# An antibody Fv against a DUF4359 domain-containing protein from Aquimarina

Target sequence: MKPKLQTILLAISTILLGGLAYWHYLEANFSAKVIKDRELTITNYKKVINAMGRSGDISVKKLKTELRKEFDVDEKPGYNDYAKEYYYVLYPKKYEVNSREIWDFRGLELILDEEKAFKTITMYKP

Starting Fv, with each chain numbered sequentially: VH: EVQLQESGPSLVKPSQTLSLTCSVTGDSINRALWNWIRKFPGNKLEYMGYILSKRIIYYNPSLKSRISITRDTSKNQYYLQLNSVTTEDTATYYCARFTKHSGLVYWGQGTTLTVSS VL: DVLMTQTPLSLPVSLGDQASISCRSSQSLVDSDGNNMLEWYLQKPGQSPKLLIYKASNRYSGVPDRFSGSGSGTDFTLKISRVEAEDLGVYYCFQNLYAPLTFGAGTKLELK

In silico complex, binder last:
Amino acid sequence: MKPKLQTILLAISTILLGGLAYWHYLEANFSAKVIKDRELTITNYKKVINAMGRSGDISVKKLKTELRKEFDVDEKPGYNDYAKEYYYVLYPKKYEVNSREIWDFRGLELILDEEKAFKTITMYKP
Amino acid sequence: EVQLQESGPSLVKPSQTLSLTCSVTGDSINRALWNWIRKFPGNKLEYMGYILSKRIIYYNPSLKSRISITRDTSKNQYYLQLNSVTTEDTATYYCARFTKHSGLVYWGQGTTLTVSS
Amino acid sequence: DVLMTQTPLSLPVSLGDQASISCRSSQSLVDSDGNNMLEWYLQKPGQSPKLLIYKASNRYSGVPDRFSGSGSGTDFTLKISRVEAEDLGVYYCFQNLYAPLTFGAGTKLELK
């Protein structure tokens, strides 16, 4: 198995395990808000996993191209000087702003190291 | 330090479009919620809306038919357009950044815009 | 729309006085996590608004401890234990739970 494919499979496994852990936490802390947040999180993880499968490697350029089928992704990344990381927020193309708690957005970020290589995908809330 | 600065005309005629720019330094606009608020003569404040991304935008329903908020991440700027203005749109306009857990912490200086013939 | 009613609209004080400003909302401001989504802002003459209190009772970083927020549900109070000259200006409550987000009409804190 090529090192880059092994890295992609590890990244996918990490995302799935994170999503499953979050799902079990949500079930233990059951509420209407928690169920909705879980469903949105799972939907976004599925979109990321499908984009990674379509890209066929971990090239950030190819990954962004596949992610842009489901997400709005900025042309240039932001930079987090504290963490020394570049980031792209994955904005769902279809998202209805909650009329209650309009500030409550939950999504995912693509995180790159300082060489702009893939590092991880993590949860994002503004 | 994050800083915001409004710019645009100080006078607009009725029925025209008001256009303002918020220039941001000290952080990227690629994430966070970027807001517009206005203060009328008599000190009444109105929350106008925010932009998160090119498609995830909130507008105050009272303005929804007339308001547009956009951004340009390459210039690190975001914009307000308000169509078909009247003298009732005379106000000081502020851009502001939502800060996670605390609310509207970073504000621009404000720019006063008068709608008059 | 959630109506935010501030009282008084004008509050004349002498320096060193205690000041108390009331804000009442037409609906409960308790969110799904149990937080009161009410903020207090101060706008001094010639300046932009500044956040003082968030979630009804939490002082924002750098806000002096003479400012305190209290209340829950629909009734909220901002207190200033000893007014200083730098505290003069217009105070606003703001609810950020229900669309459209709404401010109170403001309370002008001014010298007698």
């Amino acid at each position: 198995m090529k090192p880059k494919l092994q890295t992609i499979l590890l990244a996918i496994s990490t995302i799935l395990l994170g999503g499953l852990a979050y799902w079990h936490y949500l079930e233990a802390n059951f509420s209407a808000k928690v169920i909705k947040d879980r469903e949105l999180t799972i939907t976004n993880y599925k979109k990321v996993i499908n984009a990674m499968g379509r890209s066929g490697d971990i090239s950030v350029k190819k990954l962004k191209t596949e992610l842009r089928k489901e997400f709005d992704v900025d042309e240039k990344p932001g930079y987090n000087d504290y963490a020394k990381e570049y980031y792209y927020v994955l904005y769902p193309k279809k998202y209805e702003v909650n009329s209650r708690e309009i500030w409550d957005f939950r999504g995912l970020e693509l995180i790159l190291d300082e060489e702009k290589a893939f590092k991880t995908i993590t949860m994002y809330k503004p | 330090e994050v800083q915001l600065q409004e710019s645009g005309p100080s006078l607009v005629k009725p029925s025209q479009t008001l256009s303002l720019t918020c220039s941001v330094t000290g952080d990227s606009i690629n994430r966070a919620l970027w807001n517009w608020i206005r203060k009328f003569p008599g000190n009444k404040l109105e929350y106008m809306g925010y932009i998160l991304s090119k498609r995830i935008i909130y507008y105050n329903p009272s303005l929804k038919s007339r308001i547009s908020i956009t951004r340009d991440t390459s210039k690190n700027q975001y914009y307000l357009q308000l169509n078909s203005v009247t003298t009732e749109d005379t106000a000081t306009y502020y851009c502001a950044r939502f800060t996670k857990h605390s609310g509207l912490v970073y504000w621009g200086q404000g720019t006063t815009l008068t709608v008059s013939s | 729309d959630v109506l935010m009613t501030q009282t008084p609209l004008s509050l004349p004080v002498s320096l060193g006085d205690q000041a108390s400003i009331s804000c009442r909302s037409s609906q409960s401001l308790v969110d799904s996590d149990g937080n009161n989504m009410l903020e207090w802002y101060l706008q001094k003459p010639g300046q932009s608004p500044k956040l003082l209190i968030y979630k009804a009772s939490n002082r924002y970083s750098g806000v002096p401890d003479r400012f305190s927020g209290s209340g829950s549900g629909t009734d909220f109070t901002l207190k200033i234990s000893r007014v200083e000259a730098e505290d003069l200006g217009v105070y606003y409550c703001f609810q950020n739970l229900y669309a459209p987000l709404t401010f109170g009409a403001g309370t002008k804190l001014e010298l007698k």

All structures and binding outcomes here are computed predictions, not measurements.

## CDR-H1 beside target D74 and Y87

What happens when heavy-chain N changes to D at position 30, in CDR-H1? The variant ranks far lower than the starting design, which is kept. N30 hydrogen-bonds to target D74 and the backbones of K76 and Y91, and rests against G78 and Y87. D30 yields no reliable model of the complex, but placing a negative charge beside target D74 is a plausible problem.

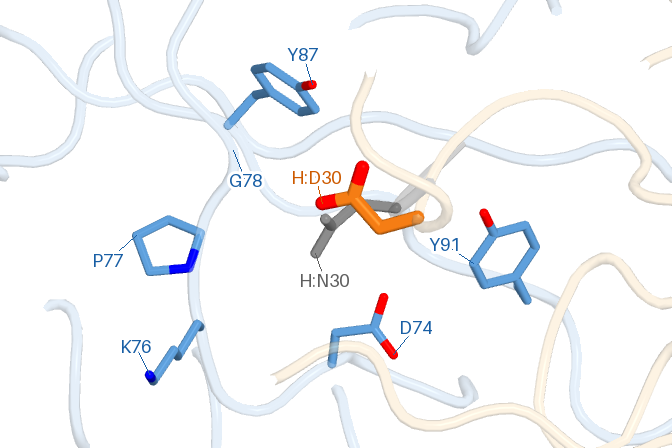
Heavy-chain N to D at position 30 near target D74, K76 and Y87, with the old side chain gray, the new one orange and target residues blue. Only one of the repeated predictions is pictured each time, with dashes for its possible hydrogen bonds; the description keeps to bonds found in a majority of the models.

How does heavy-chain N to I at position 30 compare? This mutation is predicted to boost binding, and the variant becomes the best design so far. I30 gives up the hydrogen bonds to target D74 and K76, keeps the backbone bond to Y91, and nestles against D74, P77, Y87 and V89. Nonpolar contact with proline, tyrosine and valine appears to outweigh the lost polar bonds.

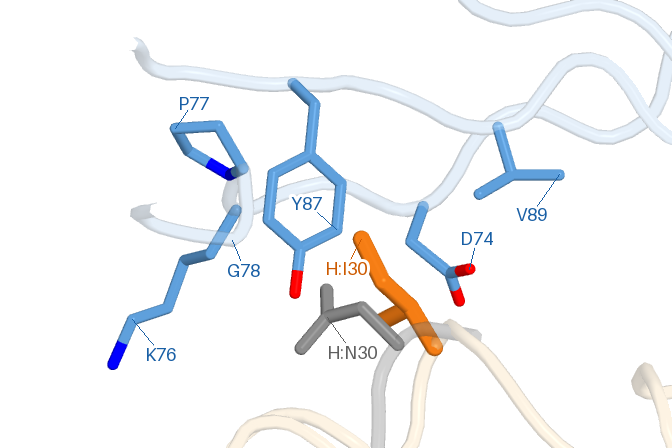
Heavy-chain N to I at position 30, with target D74, P77, Y87 and V89.

## CDR-H2 and CDR-H3 along the target's Y91 to F105 stretch

What does heavy-chain I to Y at position 56 do in CDR-H2? It is predicted to diminish binding sharply, so I56 stays. The isoleucine touches three target aromatics, Y91, Y95 and F105, whereas tyrosine reaches only the last two. A compact aliphatic side chain probably fits among these rings better than another ring does.

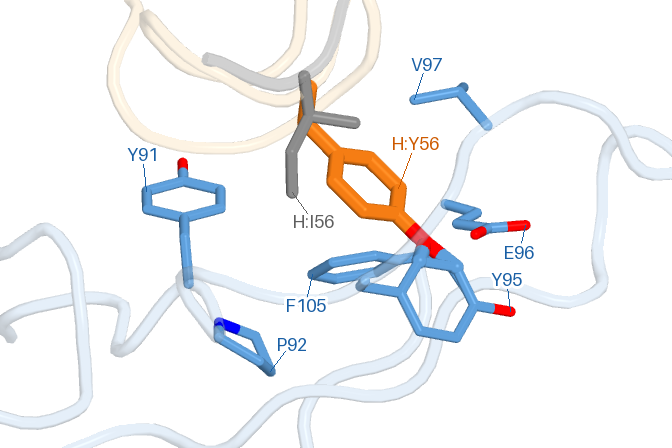
Heavy-chain I to Y at position 56, with target Y91, Y95 and F105.

In the same loop, what follows from heavy-chain Y to R at position 50? The variant underperforms badly in silico and is set aside. Y50 lies against target I102. R50 keeps that contact, hydrogen-bonds to the I102 backbone and reaches W103. Elsewhere, the light chain gains hydrogen bonds to target R100, while its S32 loses those to E101. Lodging a charge among nonpolar residues may cost more than the new contacts return.

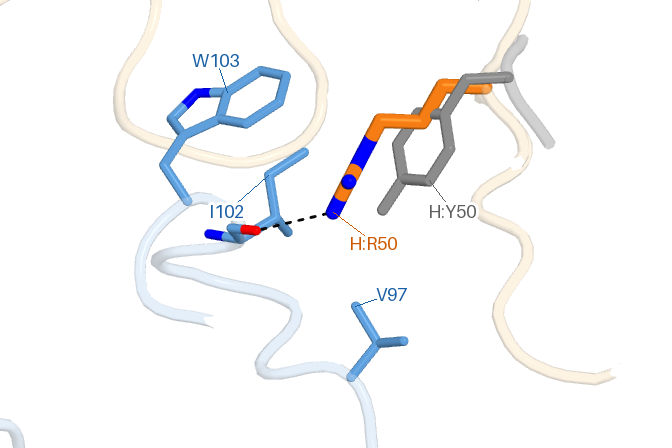
Heavy-chain Y to R at position 50, with target V97, I102 and W103.

How does heavy-chain F to L at position 98 fare in CDR-H3? It is computed to be favorable and joins I30 in the best design so far. Both side chains contact target W103. Light-chain Y98 gains contact with target E101, while heavy-chain K54 and R55 stop packing against target D72 and K93, respectively. The smaller leucine may accommodate the tryptophan more easily, though the contacts alone do not explain the gain.

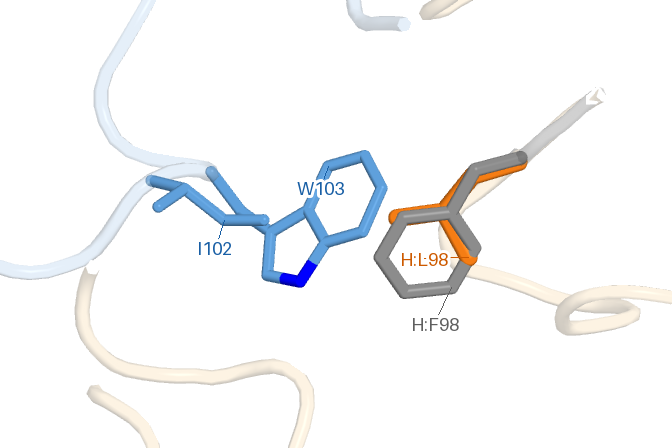
Heavy-chain F to L at position 98, with target I102 and W103.

## CDR-H1 and CDR-H2 at the target's strands and loops

What is the effect of heavy-chain I to F at position 30? The variant is predicted to bind much more weakly, and I30 remains. F30 retains contact with target D74, P77 and Y87 and the backbone bond to Y91, but touches G78 instead of V89. Heavy-chain T73, in the framework, also loses contact with target D74. The flat ring seems unable to sit where isoleucine does.

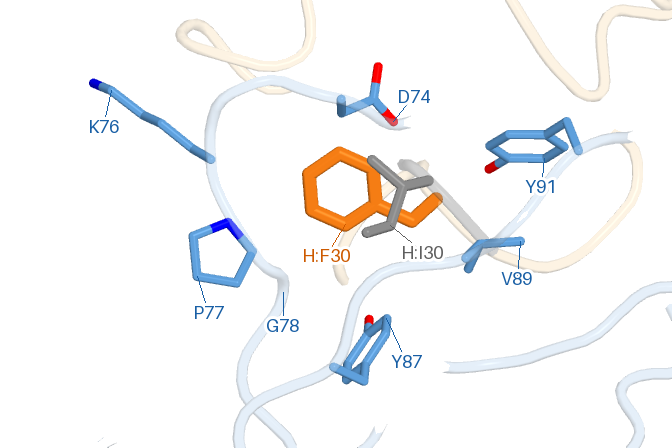
Heavy-chain I to F at position 30, with target P77, G78, Y87 and V89.

One residue along, what about heavy-chain R to H at position 31? It ranks far lower, so R31 is retained. Arginine lies against target Y87 and Y124 and forms a salt bridge with E109, all three on strands. No dependable binding arrangement emerges for H31. Being shorter and mostly neutral, histidine is unlikely to reproduce that salt bridge.

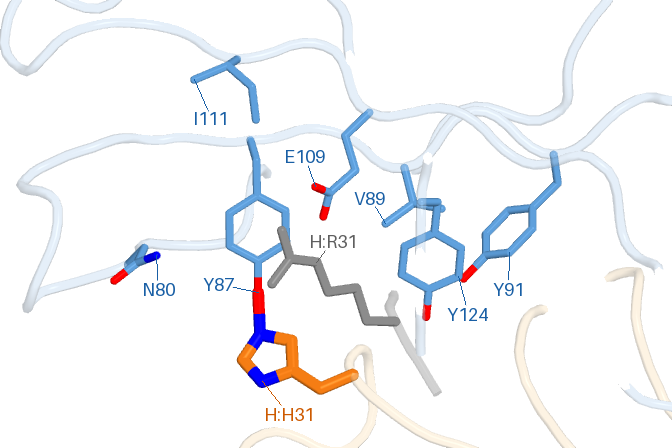
Heavy-chain R to H at position 31, with target Y87, E109 and Y124.

And heavy-chain R to Y at position 31? The mutation is computed to be strongly unfavorable and is dropped. Its placement on the target is too uncertain to read contacts from. Tyrosine could in principle stack with target Y87 or Y124, but it has no positive charge to offer E109.

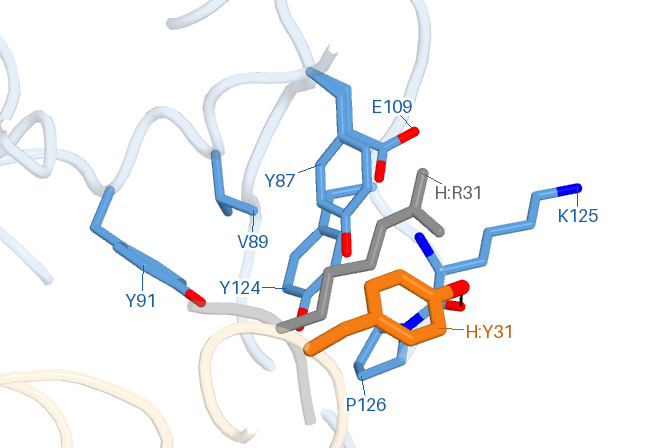
Heavy-chain R to Y at position 31, with target Y87, E109 and Y124.

What comes of heavy-chain Y to F at position 50? Predicted binding falls steeply, and Y50 stays. In the best design so far, Y50 only grazes target V97. F50 makes fuller contact there, but heavy-chain I56 loses its contact with target F105. Since both R and F fare poorly, the ring and hydroxyl together may help position nearby residues, although the contacts leave the size of this loss unexplained.

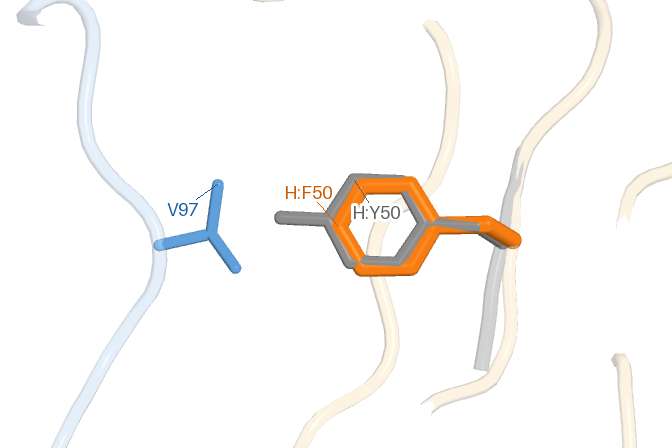
Heavy-chain Y to F at position 50, with target V97.

How does the isomer swap, heavy-chain I to L at position 30, turn out? It underperforms by a wide margin in silico and is not kept. L30 touches target D74 and Y87 but loses P77, V89 and the backbone bond to Y91. Heavy-chain L52 loses its own bond to target Y91, among other shifts, while heavy-chain L33 and Y50 gain contact with target F105. With size unchanged, the position of the side-chain branch appears to matter.

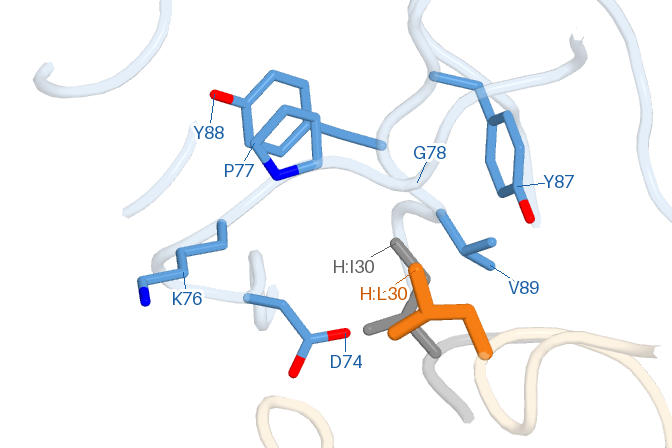
Heavy-chain I to L at position 30, with target D74, P77, Y87 and V89.

What if the charge is reversed, with heavy-chain R to D at position 31? The variant ranks far lower, leaving R31 in place. D31 hydrogen-bonds to target Y87 and Y124 and still rests against Y124, but the salt bridge with E109 is gone. Neighboring heavy-chain I30 also loses target V89. The new hydrogen bonds apparently cannot replace a long, positive side chain.

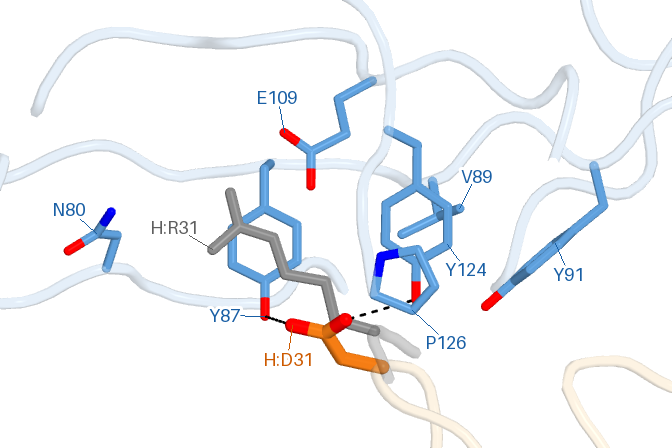
Heavy-chain R to D at position 31, with target Y87, E109 and Y124.

Where does heavy-chain I to T at position 30 land? It is predicted to diminish binding greatly, so I30 is kept. T30 preserves contact with target D74 and the backbone bond to Y91, but no longer packs against P77, Y87 or V89. Threonine branches at the same carbon as isoleucine, which suggests that length and nonpolar surface are needed as well.

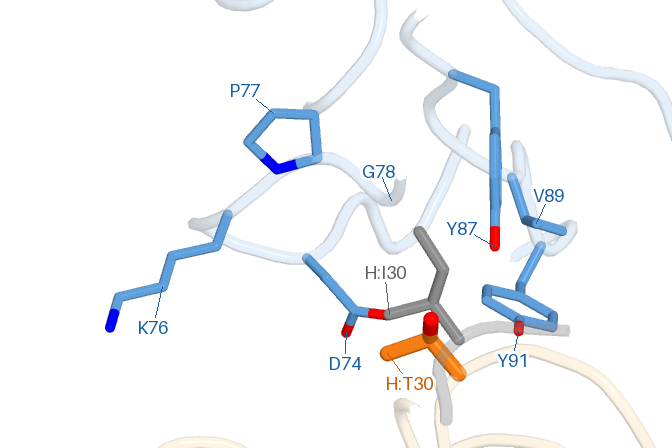
Heavy-chain I to T at position 30, with target D74, P77, Y87 and V89.

## The light-chain loops and CDR-H1

What does light-chain M to W at position 37 do in CDR-L1? This variant is predicted to bind far more weakly and is discarded. Both residues contact target W103. Light-chain A99 gains a backbone hydrogen bond with target R100, but heavy-chain Y58 and T73 lose contact with target V97 and D74, respectively. The bulky ring may nudge the Fv out of position without gaining a new partner itself.

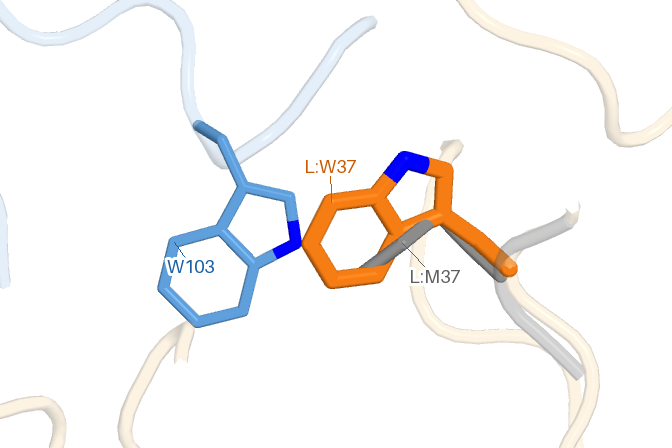
Light-chain M to W at position 37, with target W103.

How does heavy-chain S to G at position 28 play out in CDR-H1? It is computed to be highly unfavorable, and S28 remains. Serine only brushes target G78 and Y87, and glycine makes no consistent contact. Further along the heavy chain, I30 loses target V89, L52 loses its bond to target Y91, and T73 loses target D74. Glycine's flexibility may unsettle the loop that presents I30.

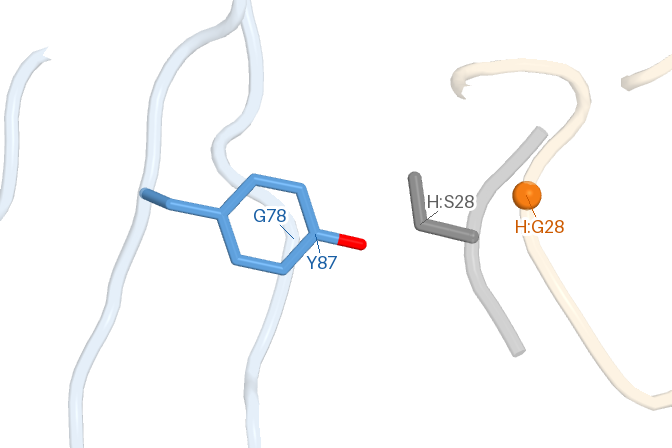
Heavy-chain S to G at position 28, with target G78 and Y87.

In CDR-L3, what results from light-chain Y to S at position 98? The variant outperforms the best design so far in silico and takes its place. Y98 lies against target R100 and E101. S98 gives up E101, keeps R100 and adds a hydrogen bond to the R100 backbone. Light-chain A99 gains packing and a backbone hydrogen bond with target S99. The smaller residue may let the loops approach more closely, even though light-chain D31 now sits near the like-charged target E101.

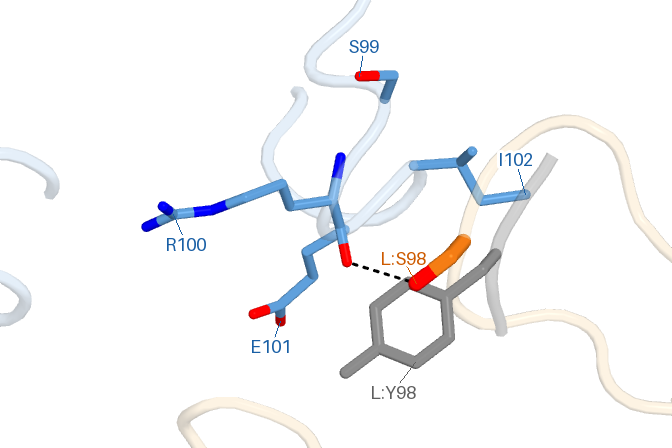
Light-chain Y to S at position 98, with target S99, R100 and E101.

With light-chain S98 in place, what about heavy-chain R to F at position 31? It ranks much lower and is not adopted. F31 keeps contact with target Y87 and Y124 but cannot form the E109 salt bridge. Heavy-chain I30 loses target Y87 and V89, and heavy-chain L52 loses its bond to target Y91. All four replacements at position 31 lack arginine's firm positive charge, pointing to the salt bridge as a likely anchor.

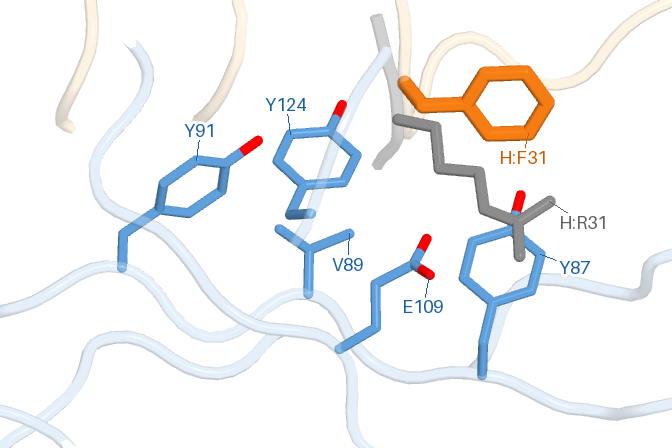
Heavy-chain R to F at position 31, with target Y87, E109 and Y124.

How does light-chain M to W at position 37 behave alongside light-chain S98? It is predicted to diminish binding, less severely than before, and M37 stays. Here methionine makes only glancing contact with target W103, while W37 presses against it. Light-chain D31 comes into contact with the similarly negative target E101, and light-chain S32 loses its backbone hydrogen bond to that residue. As before, the added bulk seems to disturb other contacts.

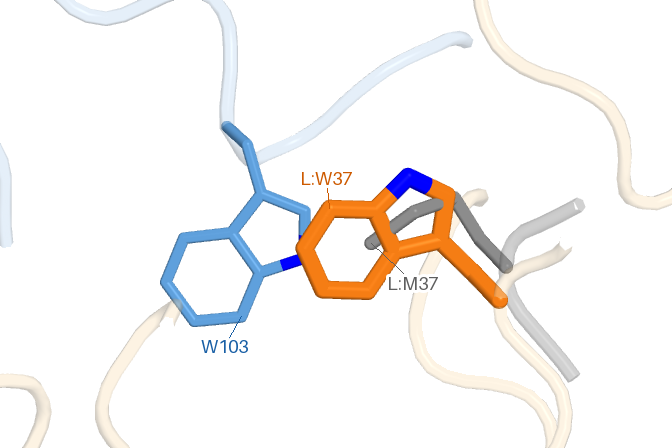
Light-chain M to W at position 37 in the design carrying light-chain S98, with target W103.

## What this target wants from a binder

The best design overall carries heavy-chain N to I at position 30, heavy-chain F to L at position 98, and light-chain Y to S at position 98. It ranks far higher than the starting design, and its interface is modelled with confidence.

Final Fv: VH: EVQLQESGPSLVKPSQTLSLTCSVTGDSIIRALWNWIRKFPGNKLEYMGYILSKRIIYYNPSLKSRISITRDTSKNQYYLQLNSVTTEDTATYYCARLTKHSGLVYWGQGTTLTVSS VL: DVLMTQTPLSLPVSLGDQASISCRSSQSLVDSDGNNMLEWYLQKPGQSPKLLIYKASNRYSGVPDRFSGSGSGTDFTLKISRVEAEDLGVYYCFQNLSAPLTFGAGTKLELK

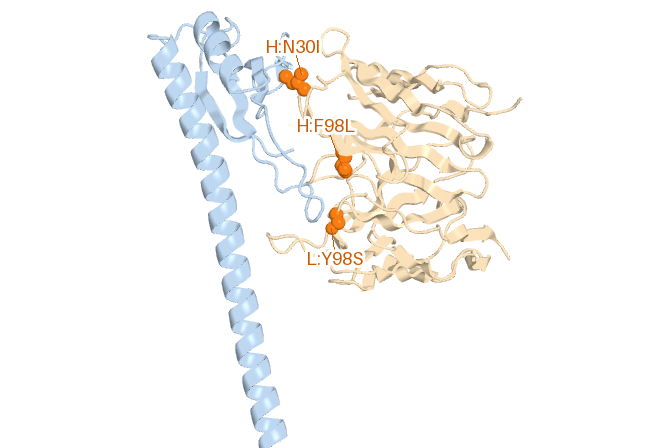
The final complex, with the target pale blue, the binder pale orange and the side chains that differ from the start as orange spheres.

In heavy-chain CDR-H1, the predictions favor isoleucine at position 30, the only residue tried there that is seen packing against target V89 as well as D74, P77 and Y87. They favor arginine at position 31, lying against target Y87 and Y124 and pairing with E109, and serine over glycine at position 28.

Around the target's aromatic residues, the predictions favor moderately sized nonpolar side chains: heavy-chain I56 among Y91, Y95 and F105, and heavy-chain L98 and light-chain M37 near W103. Heavy-chain position 50 does best with tyrosine. At light-chain position 98, they favor a small polar serine that bonds to the target R100 backbone. The final model also has salt bridges from heavy-chain R55 and R71 to target D72 and D74, respectively, though no variant tests those positions.

The predictions argue against aspartate beside target D74, removing the positive charge that faces target E109, and introducing large rings at heavy-chain positions 30 and 56 or light-chain position 37. They also call for care with conservative-looking swaps, since heavy-chain I to L at position 30 and Y to F at position 50 both bring large computed losses.